# Editing a nanobody against a Thermoplasmata Pleckstrin homology domain protein

The target is a Bacterial Pleckstrin homology domain-containing protein from Thermoplasmata.

Target sequence: MGLTKKDLTVDDEGIIIDHSLVSLTLPYSEIEDAVLVDEESFKLGHVVSGEKTDRRYIGKYVNSAFGIYTMYAYADVPKFIVVTYGGGKTLVFNLPTVSATEKTAEKMGAVSE

Starting nanobody, numbered sequentially along the chain: QVQLQESGGGLVQAGGSLRLSCAASGRGSGPVVWGWFRQAPGKEREFVTAISNISDSTNYADSVKGRFTISRDNAKNTAYLQMNSLKPEDTAVYYCAGLRGRLSSSLSDYAYWGQGTQVTVSS

Predicted complex (target, then binder):
Amino acid sequence: MGLTKKDLTVDDEGIIIDHSLVSLTLPYSEIEDAVLVDEESFKLGHVVSGEKTDRRYIGKYVNSAFGIYTMYAYADVPKFIVVTYGGGKTLVFNLPTVSATEKTAEKMGAVSE
Amino acid sequence: QVQLQESGGGLVQAGGSLRLSCAASGRGSGPVVWGWFRQAPGKEREFVTAISNISDSTNYADSVKGRFTISRDNAKNTAYLQMNSLKPEDTAVYYCAGLRGRLSSSLSDYAYWGQGTQVTVSS
């Protein structure tokens, strides 16, 4: 028997991120907007806390467009889901592949840019 | 400001079929759960069926099980209701509804509503 913990889940309840650098439980009812973007559509900005490596973008980031925002992404996947929640807070995330990211965005009712 | 718009209603003979569509448009994210409700003259609005975009889980009112099928096309932000073996008692205004949350048969859980489309089943 193998136990594999997924750090990010998108299920019928919402988005759940349970990682040492990012902990967020986000029901769909708290999501104000979701947009699928490519990587050229925004600048990552600076790392406030967490990591920015060739493999992962995880933590609190800041840029001029979003201010301080939560990042949970694979660096080699050039698609992102940008979620506005909780009165103007921003989560940016993706999944391990472009296809999984696109399908998840569609399931969430996200707008494509 | 998400808006839902139904189409596909009309007059059909008993035993016939109709397919209803519901498209979401406007600014903002679309539904996570699509629902269909109906209201016959002199009756309260009642649940027909719902589907989750996430899991494809469905729920059907007993009166339509086996005859109606809900589906959706997430890429088109559209849901469908295939209605087969129609009966005169299926005559109603059919409403598309949406929510962002768990699958539900409760009218009060739905935040987005279409204007309704009339379905009339003649004997």
């Amino acid at each position: 028997m193998g136990l594999t913990k997924k750090d990010l889940t998108v299920d019928d309840e919402g988005i759940i991120i349970d990682h040492s650098l990012v902990s967020l439980t986000l029901p769909y009812s708290e999501i104000e907007d979701a947009v699928l973007v490519d990587e050229e559509s925004f600048k990552l900005g600076h790392v406030v806390s967490g990591e920015k490596t060739d493999r992962r973008y995880i933590g609190k980031y800041v840029n001029s467009a979003f201010g301080i925002y939560t990042m949970y992404a694979y660096a080699d996947v050039p698609k992102f889901i940008v979620v506005t929640y909780g009165g103007g807070k921003t989560l940016v995330f993706n999944l391990p592949t472009v296809s999984a990211t696109e399908k998840t965005a569609e399931k969430m009712g996200a707008v494509s840019e | 400001q998400v808006q839902l718009q139904e189409s596909g209603g009309g007059l059909v003979q008993a035993g016939g079929s109709l397919r209803l569509s519901c498209a979401a448009s406007g600014r903002g994210s679309g539904p996570v759960v699509w629902g269909w409700f109906r209201q016959a003259p002199g009756k309260e609005r009642e649940f027909v069926t719902a589907i989750s975009n996430i899991s494809d889980s469905t729920n059907y009112a007993d009166s339509v099980k086996g005859r109606f099928t809900i589906s959706r096309d997430n890429a088109k932000n559209t849901a469908y209701l295939q209605m087969n073996s129609l009966k005169p008692e299926d005559t109603a205004v059919y409403y598309c509804a949406g929510l962002r949350g768990r699958l539900s048969s409760s009218l009060s859980d739905y935040a987005y509503w279409g204007q309704g489309t009339q379905v009339t089943v003649s004997s």

Every complex described here is a computed model, and every binding outcome is a prediction rather than a measurement.

## Around the target's Tyr28

The first mutant is G101N, in the binder's CDR3, where Gly101 only grazes target Asp12 and Tyr28. Predicted affinity falls, so the starting design remains the parent. Asn101 brushes target Tyr28 and Ser29, while binder Arg100 stops packing against Tyr28. Glycine's flexibility may help position that neighbor.

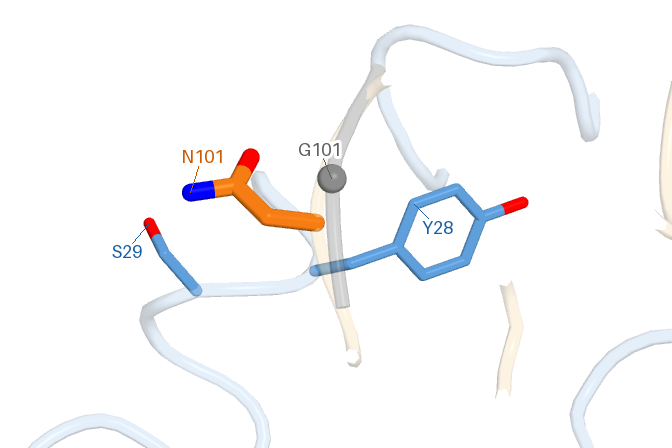
G101N, with the old side chain in gray, the new one in orange, and target Tyr28 and Ser29 in blue. In every panel, a dashed line is a polar contact in that particular model; the discussion ignores those that don't recur across predictions.

V32L lengthens a CDR1 valine that rests against target Tyr28 and Met108. Predicted affinity decreases sharply, and the edit is dropped. The mutant has no reliable modeled pose, but a plausible reading is that leucine fits this hydrophobic spot less well than compact valine.

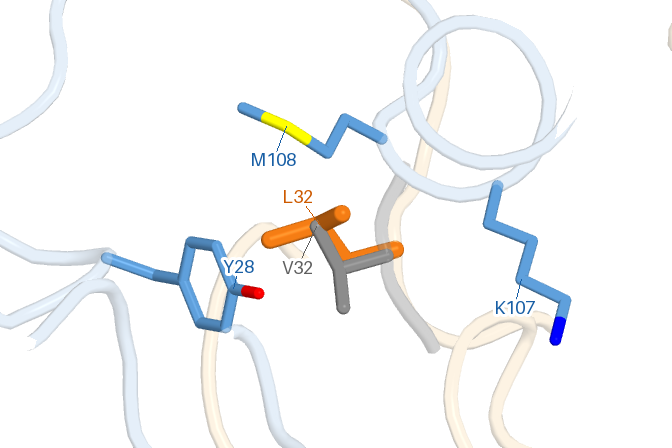
V32L beside target Tyr28, Lys107 and Met108.

## CDR1, CDR2 and the target's aspartates

I54L reshapes a CDR2 side chain nestled among target Asp11, Asp12, Tyr28 and Lys107. Predicted affinity falls steeply, with no dependable pose to inspect, and Ile54 stays. The two residues are isomers, so the position of the branch probably matters.

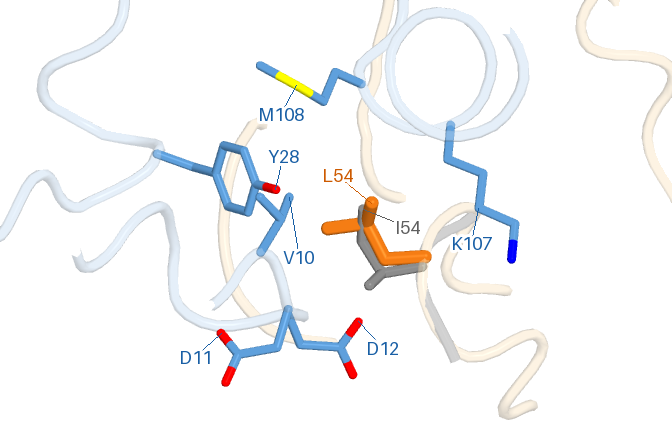
I54L among target Asp11, Asp12, Tyr28 and Lys107.

In CDR1, binder Ser29 hydrogen-bonds to target Asp33 and the backbone of Ala34. S29K puts a positive charge there. The result is a large decrease in predicted affinity, and the parent is kept. Lysine could in principle pair with the aspartate, but no convincing complex emerges. Its long, charged side chain may be hard to accommodate.

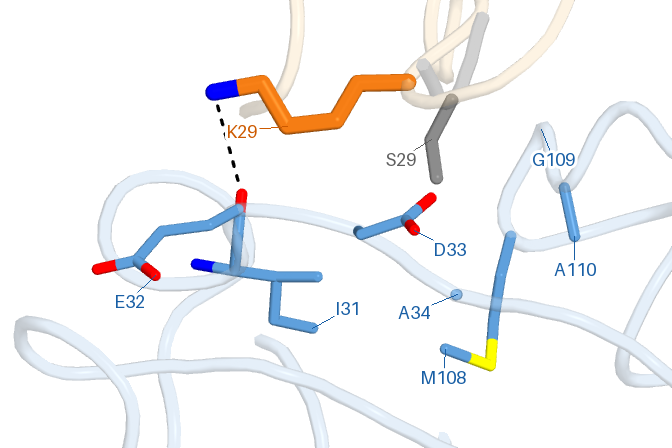
S29K near target Ile31, Glu32, Asp33 and Ala34.

S55Y replaces a CDR2 serine that hydrogen-bonds to target Asp12 through both backbone and side chain. Predicted affinity falls far below the parent's, so serine remains. The mutant cannot be placed with confidence. Tyrosine also has a hydroxyl, but its bulky ring likely holds it too far out to make the same bond.

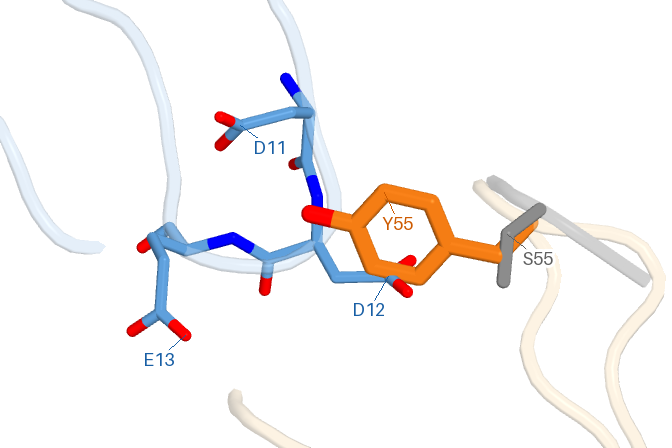
S55Y overlaid on the parent's pose, with target Asp11, Asp12 and Glu13.

I54R brings arginine to the CDR2 position touching target Asp11, Asp12, Tyr28 and Lys107. Predicted affinity decreases greatly, the pose becomes uncertain, and the edit is discarded. Despite the nearby acids, this site seems to depend on a snug shape, as the leucine result also suggests.

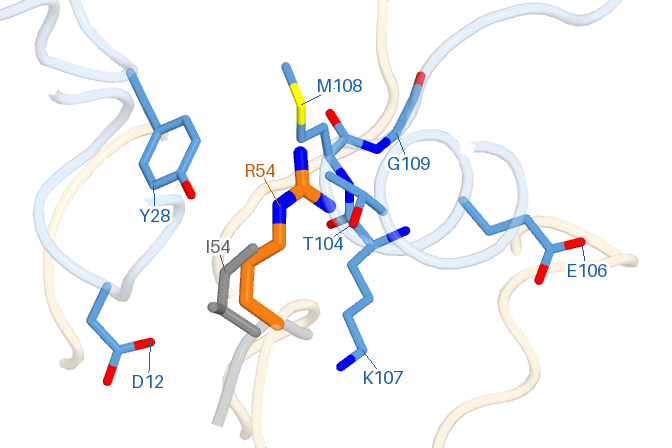
I54R overlaid on the parent's pose, near target Asp12, Tyr28 and Lys107.

S29L removes the binder hydroxyl that bonds to target Asp33 and the Ala34 backbone. Predicted affinity rises, and this mutant becomes the parent. Leu29 lies against target Ile31, Asp33 and Ala34. Meanwhile, binder Arg100 trades a backbone hydrogen bond with target Ser29 for a bond to the backbone of target Tyr28. The broader packing, perhaps helped by this shift, appears to outweigh the lost bonds.

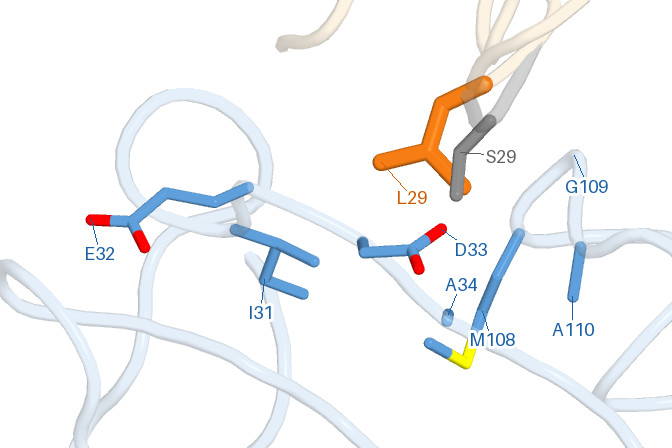
S29L alongside target Ile31, Asp33 and Ala34.

## CDR3 and the target's backbone

Binder Arg100 now leans on target Tyr28 and hydrogen-bonds to the backbones of Tyr28 and Met108. R100A cuts its side chain to a methyl group. Predicted affinity falls sharply, no trustworthy pose remains, and arginine is retained. Alanine presumably lacks both the reach and the hydrogen-bond donors to bridge those residues.

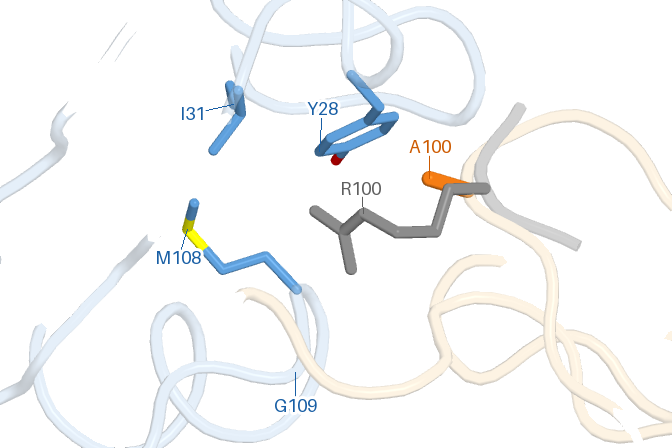
R100A with target Tyr28, Ile31, Met108 and Gly109.

R100G removes that same bridging side chain altogether. Again predicted affinity decreases steeply, the placement is unreliable, and the parent stands. Extra loop flexibility seems to be no substitute for arginine's contacts.

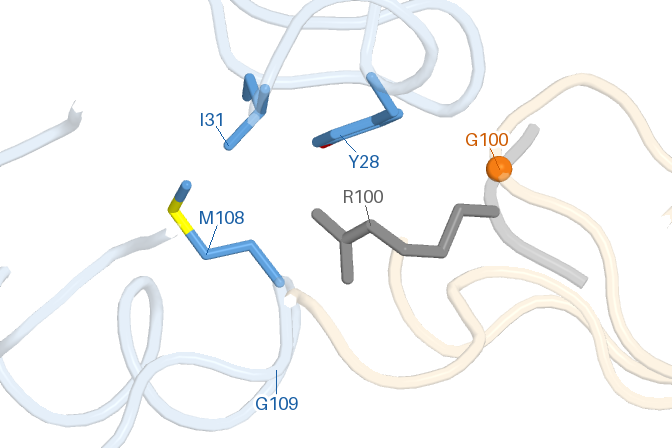
R100G with target Tyr28, Ile31, Met108 and Gly109.

## CDR1 along the target's strand

L29W puts the largest side chain where binder Leu29 meets target Ile31, Asp33 and Ala34. Predicted affinity decreases, so leucine stays. Trp29 keeps those partners, reaches target Tyr28 and Gly109, and hydrogen-bonds to Asp33 and the Met108 backbone. However, binder Arg100 loses its packing on Tyr28 and both bonds to the target's backbone. The ring probably gains its contacts at the arginine's expense.

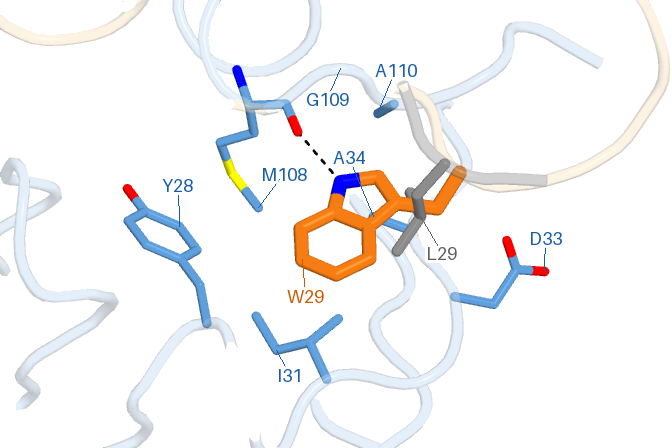
L29W among target Tyr28, Ile31, Asp33, Ala34 and Met108.

L29N swaps the same leucine for a polar residue of similar size. Predicted affinity holds about level, and the parent is unchanged. Asn29 sits against target Asp33 and Ala34 and hydrogen-bonds to the backbones of Ala34 and Gly109. These bonds may offset the contacts that binder Arg100 loses with target Tyr28. Taken together, the edits here suggest that moderate size and a lack of charge matter more than hydrophobicity.

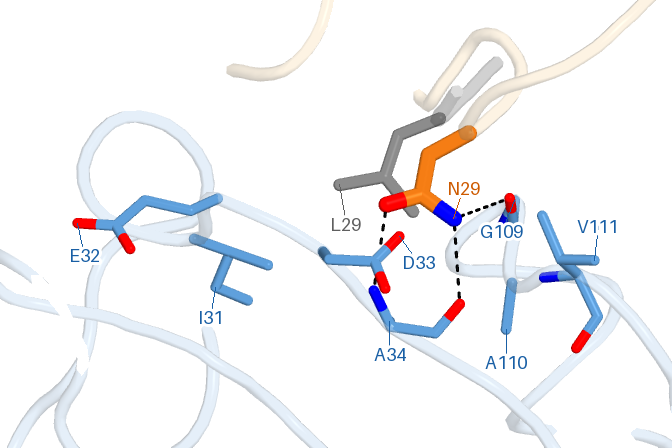
L29N near target Asp33, Ala34 and Gly109.

## CDR3 at the target's Glu13

R102K changes a binder arginine that packs against target Glu13 and forms a salt bridge with it. There is little change in predicted affinity, and the parent keeps Arg102. Lysine makes both interactions too, which suggests that either positive side chain can serve.

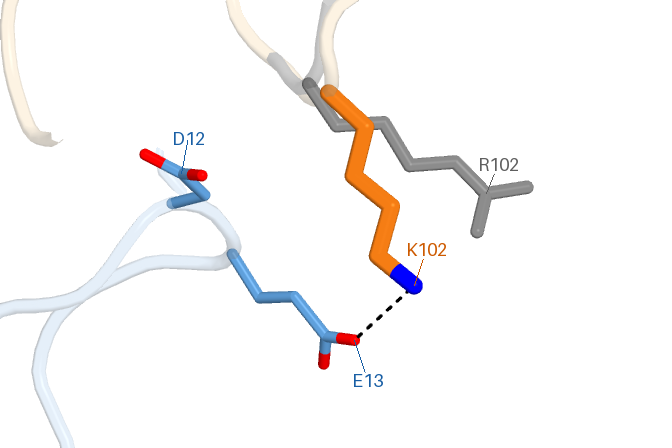
R102K beside target Asp12 and Glu13.

## Along CDR1

V32L is now made on the Leu29 parent, where binder Val32 still touches target Tyr28 and Met108. Predicted affinity falls, and valine is kept. This time the contacts can be read: Leu32 meets the same two residues, but binder Arg100 loses its packing and hydrogen bond with Tyr28. The longer side chain may crowd a surface that the two binder residues share.

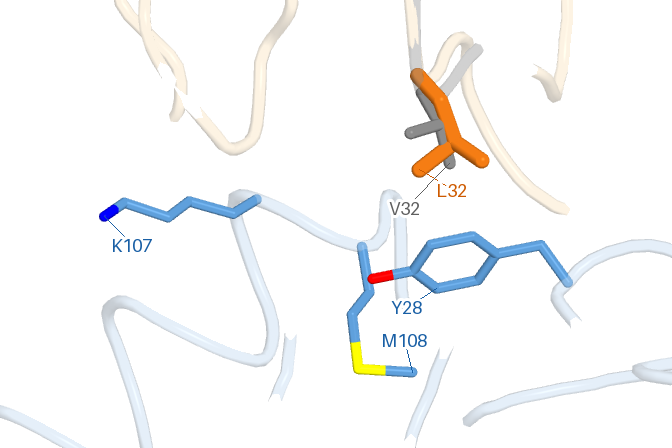
V32L on the Leu29 parent, with target Tyr28, Lys107 and Met108.

Binder Gly30 makes a backbone-to-backbone hydrogen bond with target Gly109. With G30P, predicted affinity decreases, and the edit is set aside. Proline, which has no backbone NH to donate, touches Gly109 without that bond. Binder Ile54 gains a backbone hydrogen bond to target Lys107, but binder Asn53 loses its bond there, and binder Val32 and Arg100 lose contacts with target Met108. The rigid ring likely shifts how the loops settle.

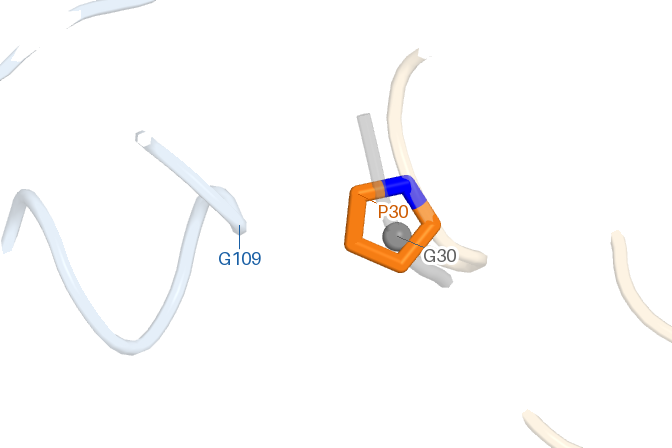
G30P next to target Gly109.

W34T shrinks binder Trp34, which has no consistent contact with the target. Predicted affinity increases, making this the new parent, with Leu29 carried along. Thr34 makes no steady contact either. Binder Asn53 loses its bond to the target's Lys107 backbone, while target Asp12 loses packing from binder Ile54 and a backbone bond from binder Ser55. These contacts do not explain the gain, though an indirect effect on loop shape is possible.

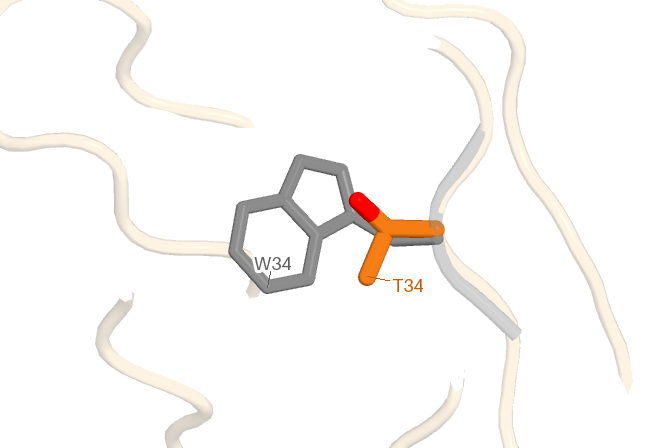
W34T, with no target residue near enough to be drawn.

## CDR2 between the target's Asp12 and Lys107

N53Y places an aromatic ring where binder Asn53 rests on target Lys107. Predicted affinity is essentially unchanged, so asparagine stays. Tyr53 lies against the same lysine, and binder Ile54 regains contact with target Asp12. There appears to be room for a ring here, but little reward.

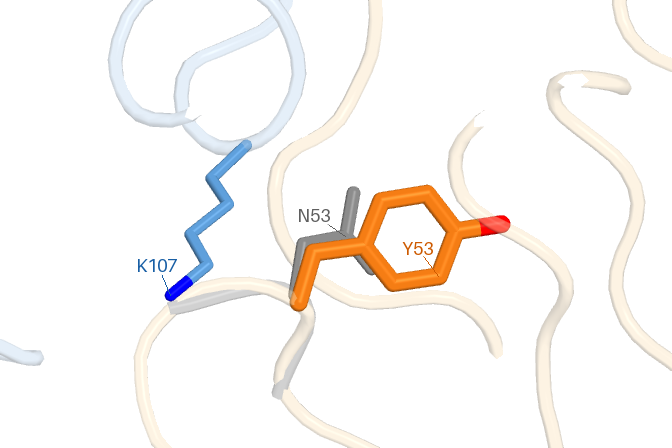
N53Y beside target Lys107.

S52D replaces a binder serine that hydrogen-bonds to target Asp12. A large fall in predicted affinity follows, with no well-defined pose, and serine is retained. The likely cause is that a hydrogen-bond donor has become a negative charge facing another.

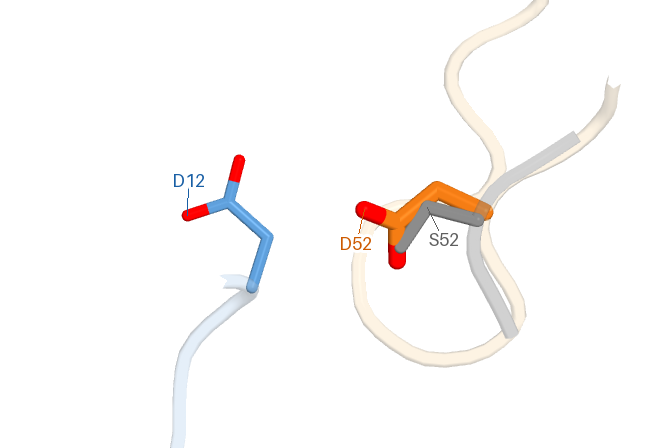
S52D beside target Asp12.

I54K puts lysine where binder Ile54 now contacts target Asp11, Tyr28, Lys107 and Met108. Predicted affinity decreases sharply, the complex cannot be modeled reliably, and the parent stands. Like leucine and arginine, lysine probably fails to reproduce isoleucine's close fit.

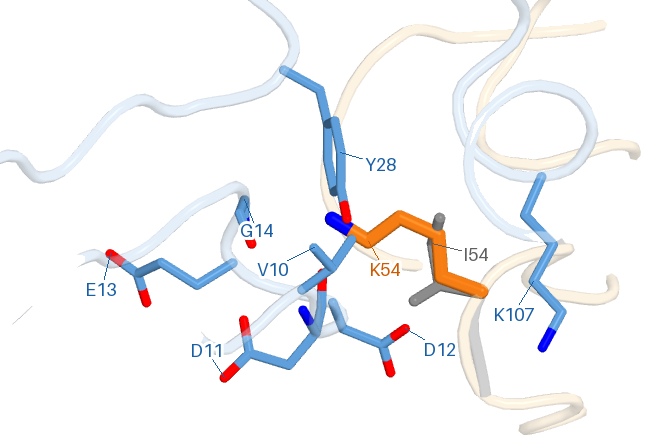
I54K overlaid on the parent's pose, near target Asp11, Asp12, Tyr28 and Lys107.

## The interface as a whole

The best design overall is S29L+W34T. Its predicted affinity is far higher than the starting nanobody's, and its interface is modeled with confidence.

Final sequence: QVQLQESGGGLVQAGGSLRLSCAASGRGLGPVVTGWFRQAPGKEREFVTAISNISDSTNYADSVKGRFTISRDNAKNTAYLQMNSLKPEDTAVYYCAGLRGRLSSSLSDYAYWGQGTQVTVSS

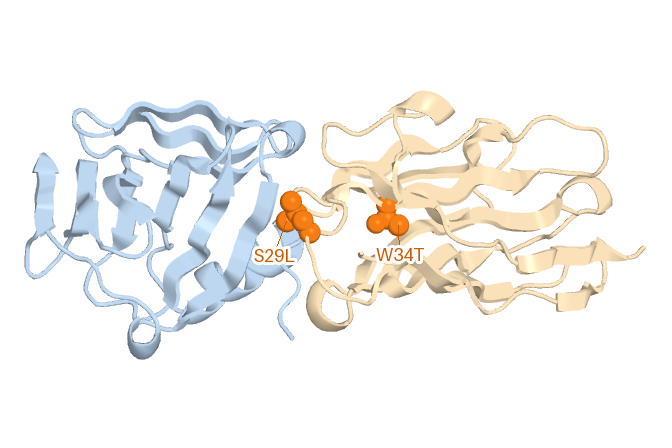
The whole final complex, with the target in pale blue, the binder in pale orange and the S29L+W34T side chains as orange spheres.

The predictions favor a binder that fits closely around target Tyr28 and Met108, using compact, beta-branched Val32 and Ile54 together with Arg100, which reaches the backbone of both target residues. At the target's acidic loop, they favor small hydrogen-bond donors, Ser52 and Ser55, facing Asp12, and arginine or lysine at binder position 102 facing Glu13.

In CDR1, the models prefer a medium-sized, uncharged residue at 29, either leucine or asparagine, along with glycine at 30 and threonine over tryptophan at 34. Binder position 53 accepts asparagine or tyrosine. The changes they disfavor are reshaping 32 or 54, shortening Arg100, replacing Gly30 with proline or Gly101 with asparagine, putting large rings at 29 or 55, and placing an acid at 52. They also disfavor long, positive side chains at 29 and 54, even with target aspartates close by.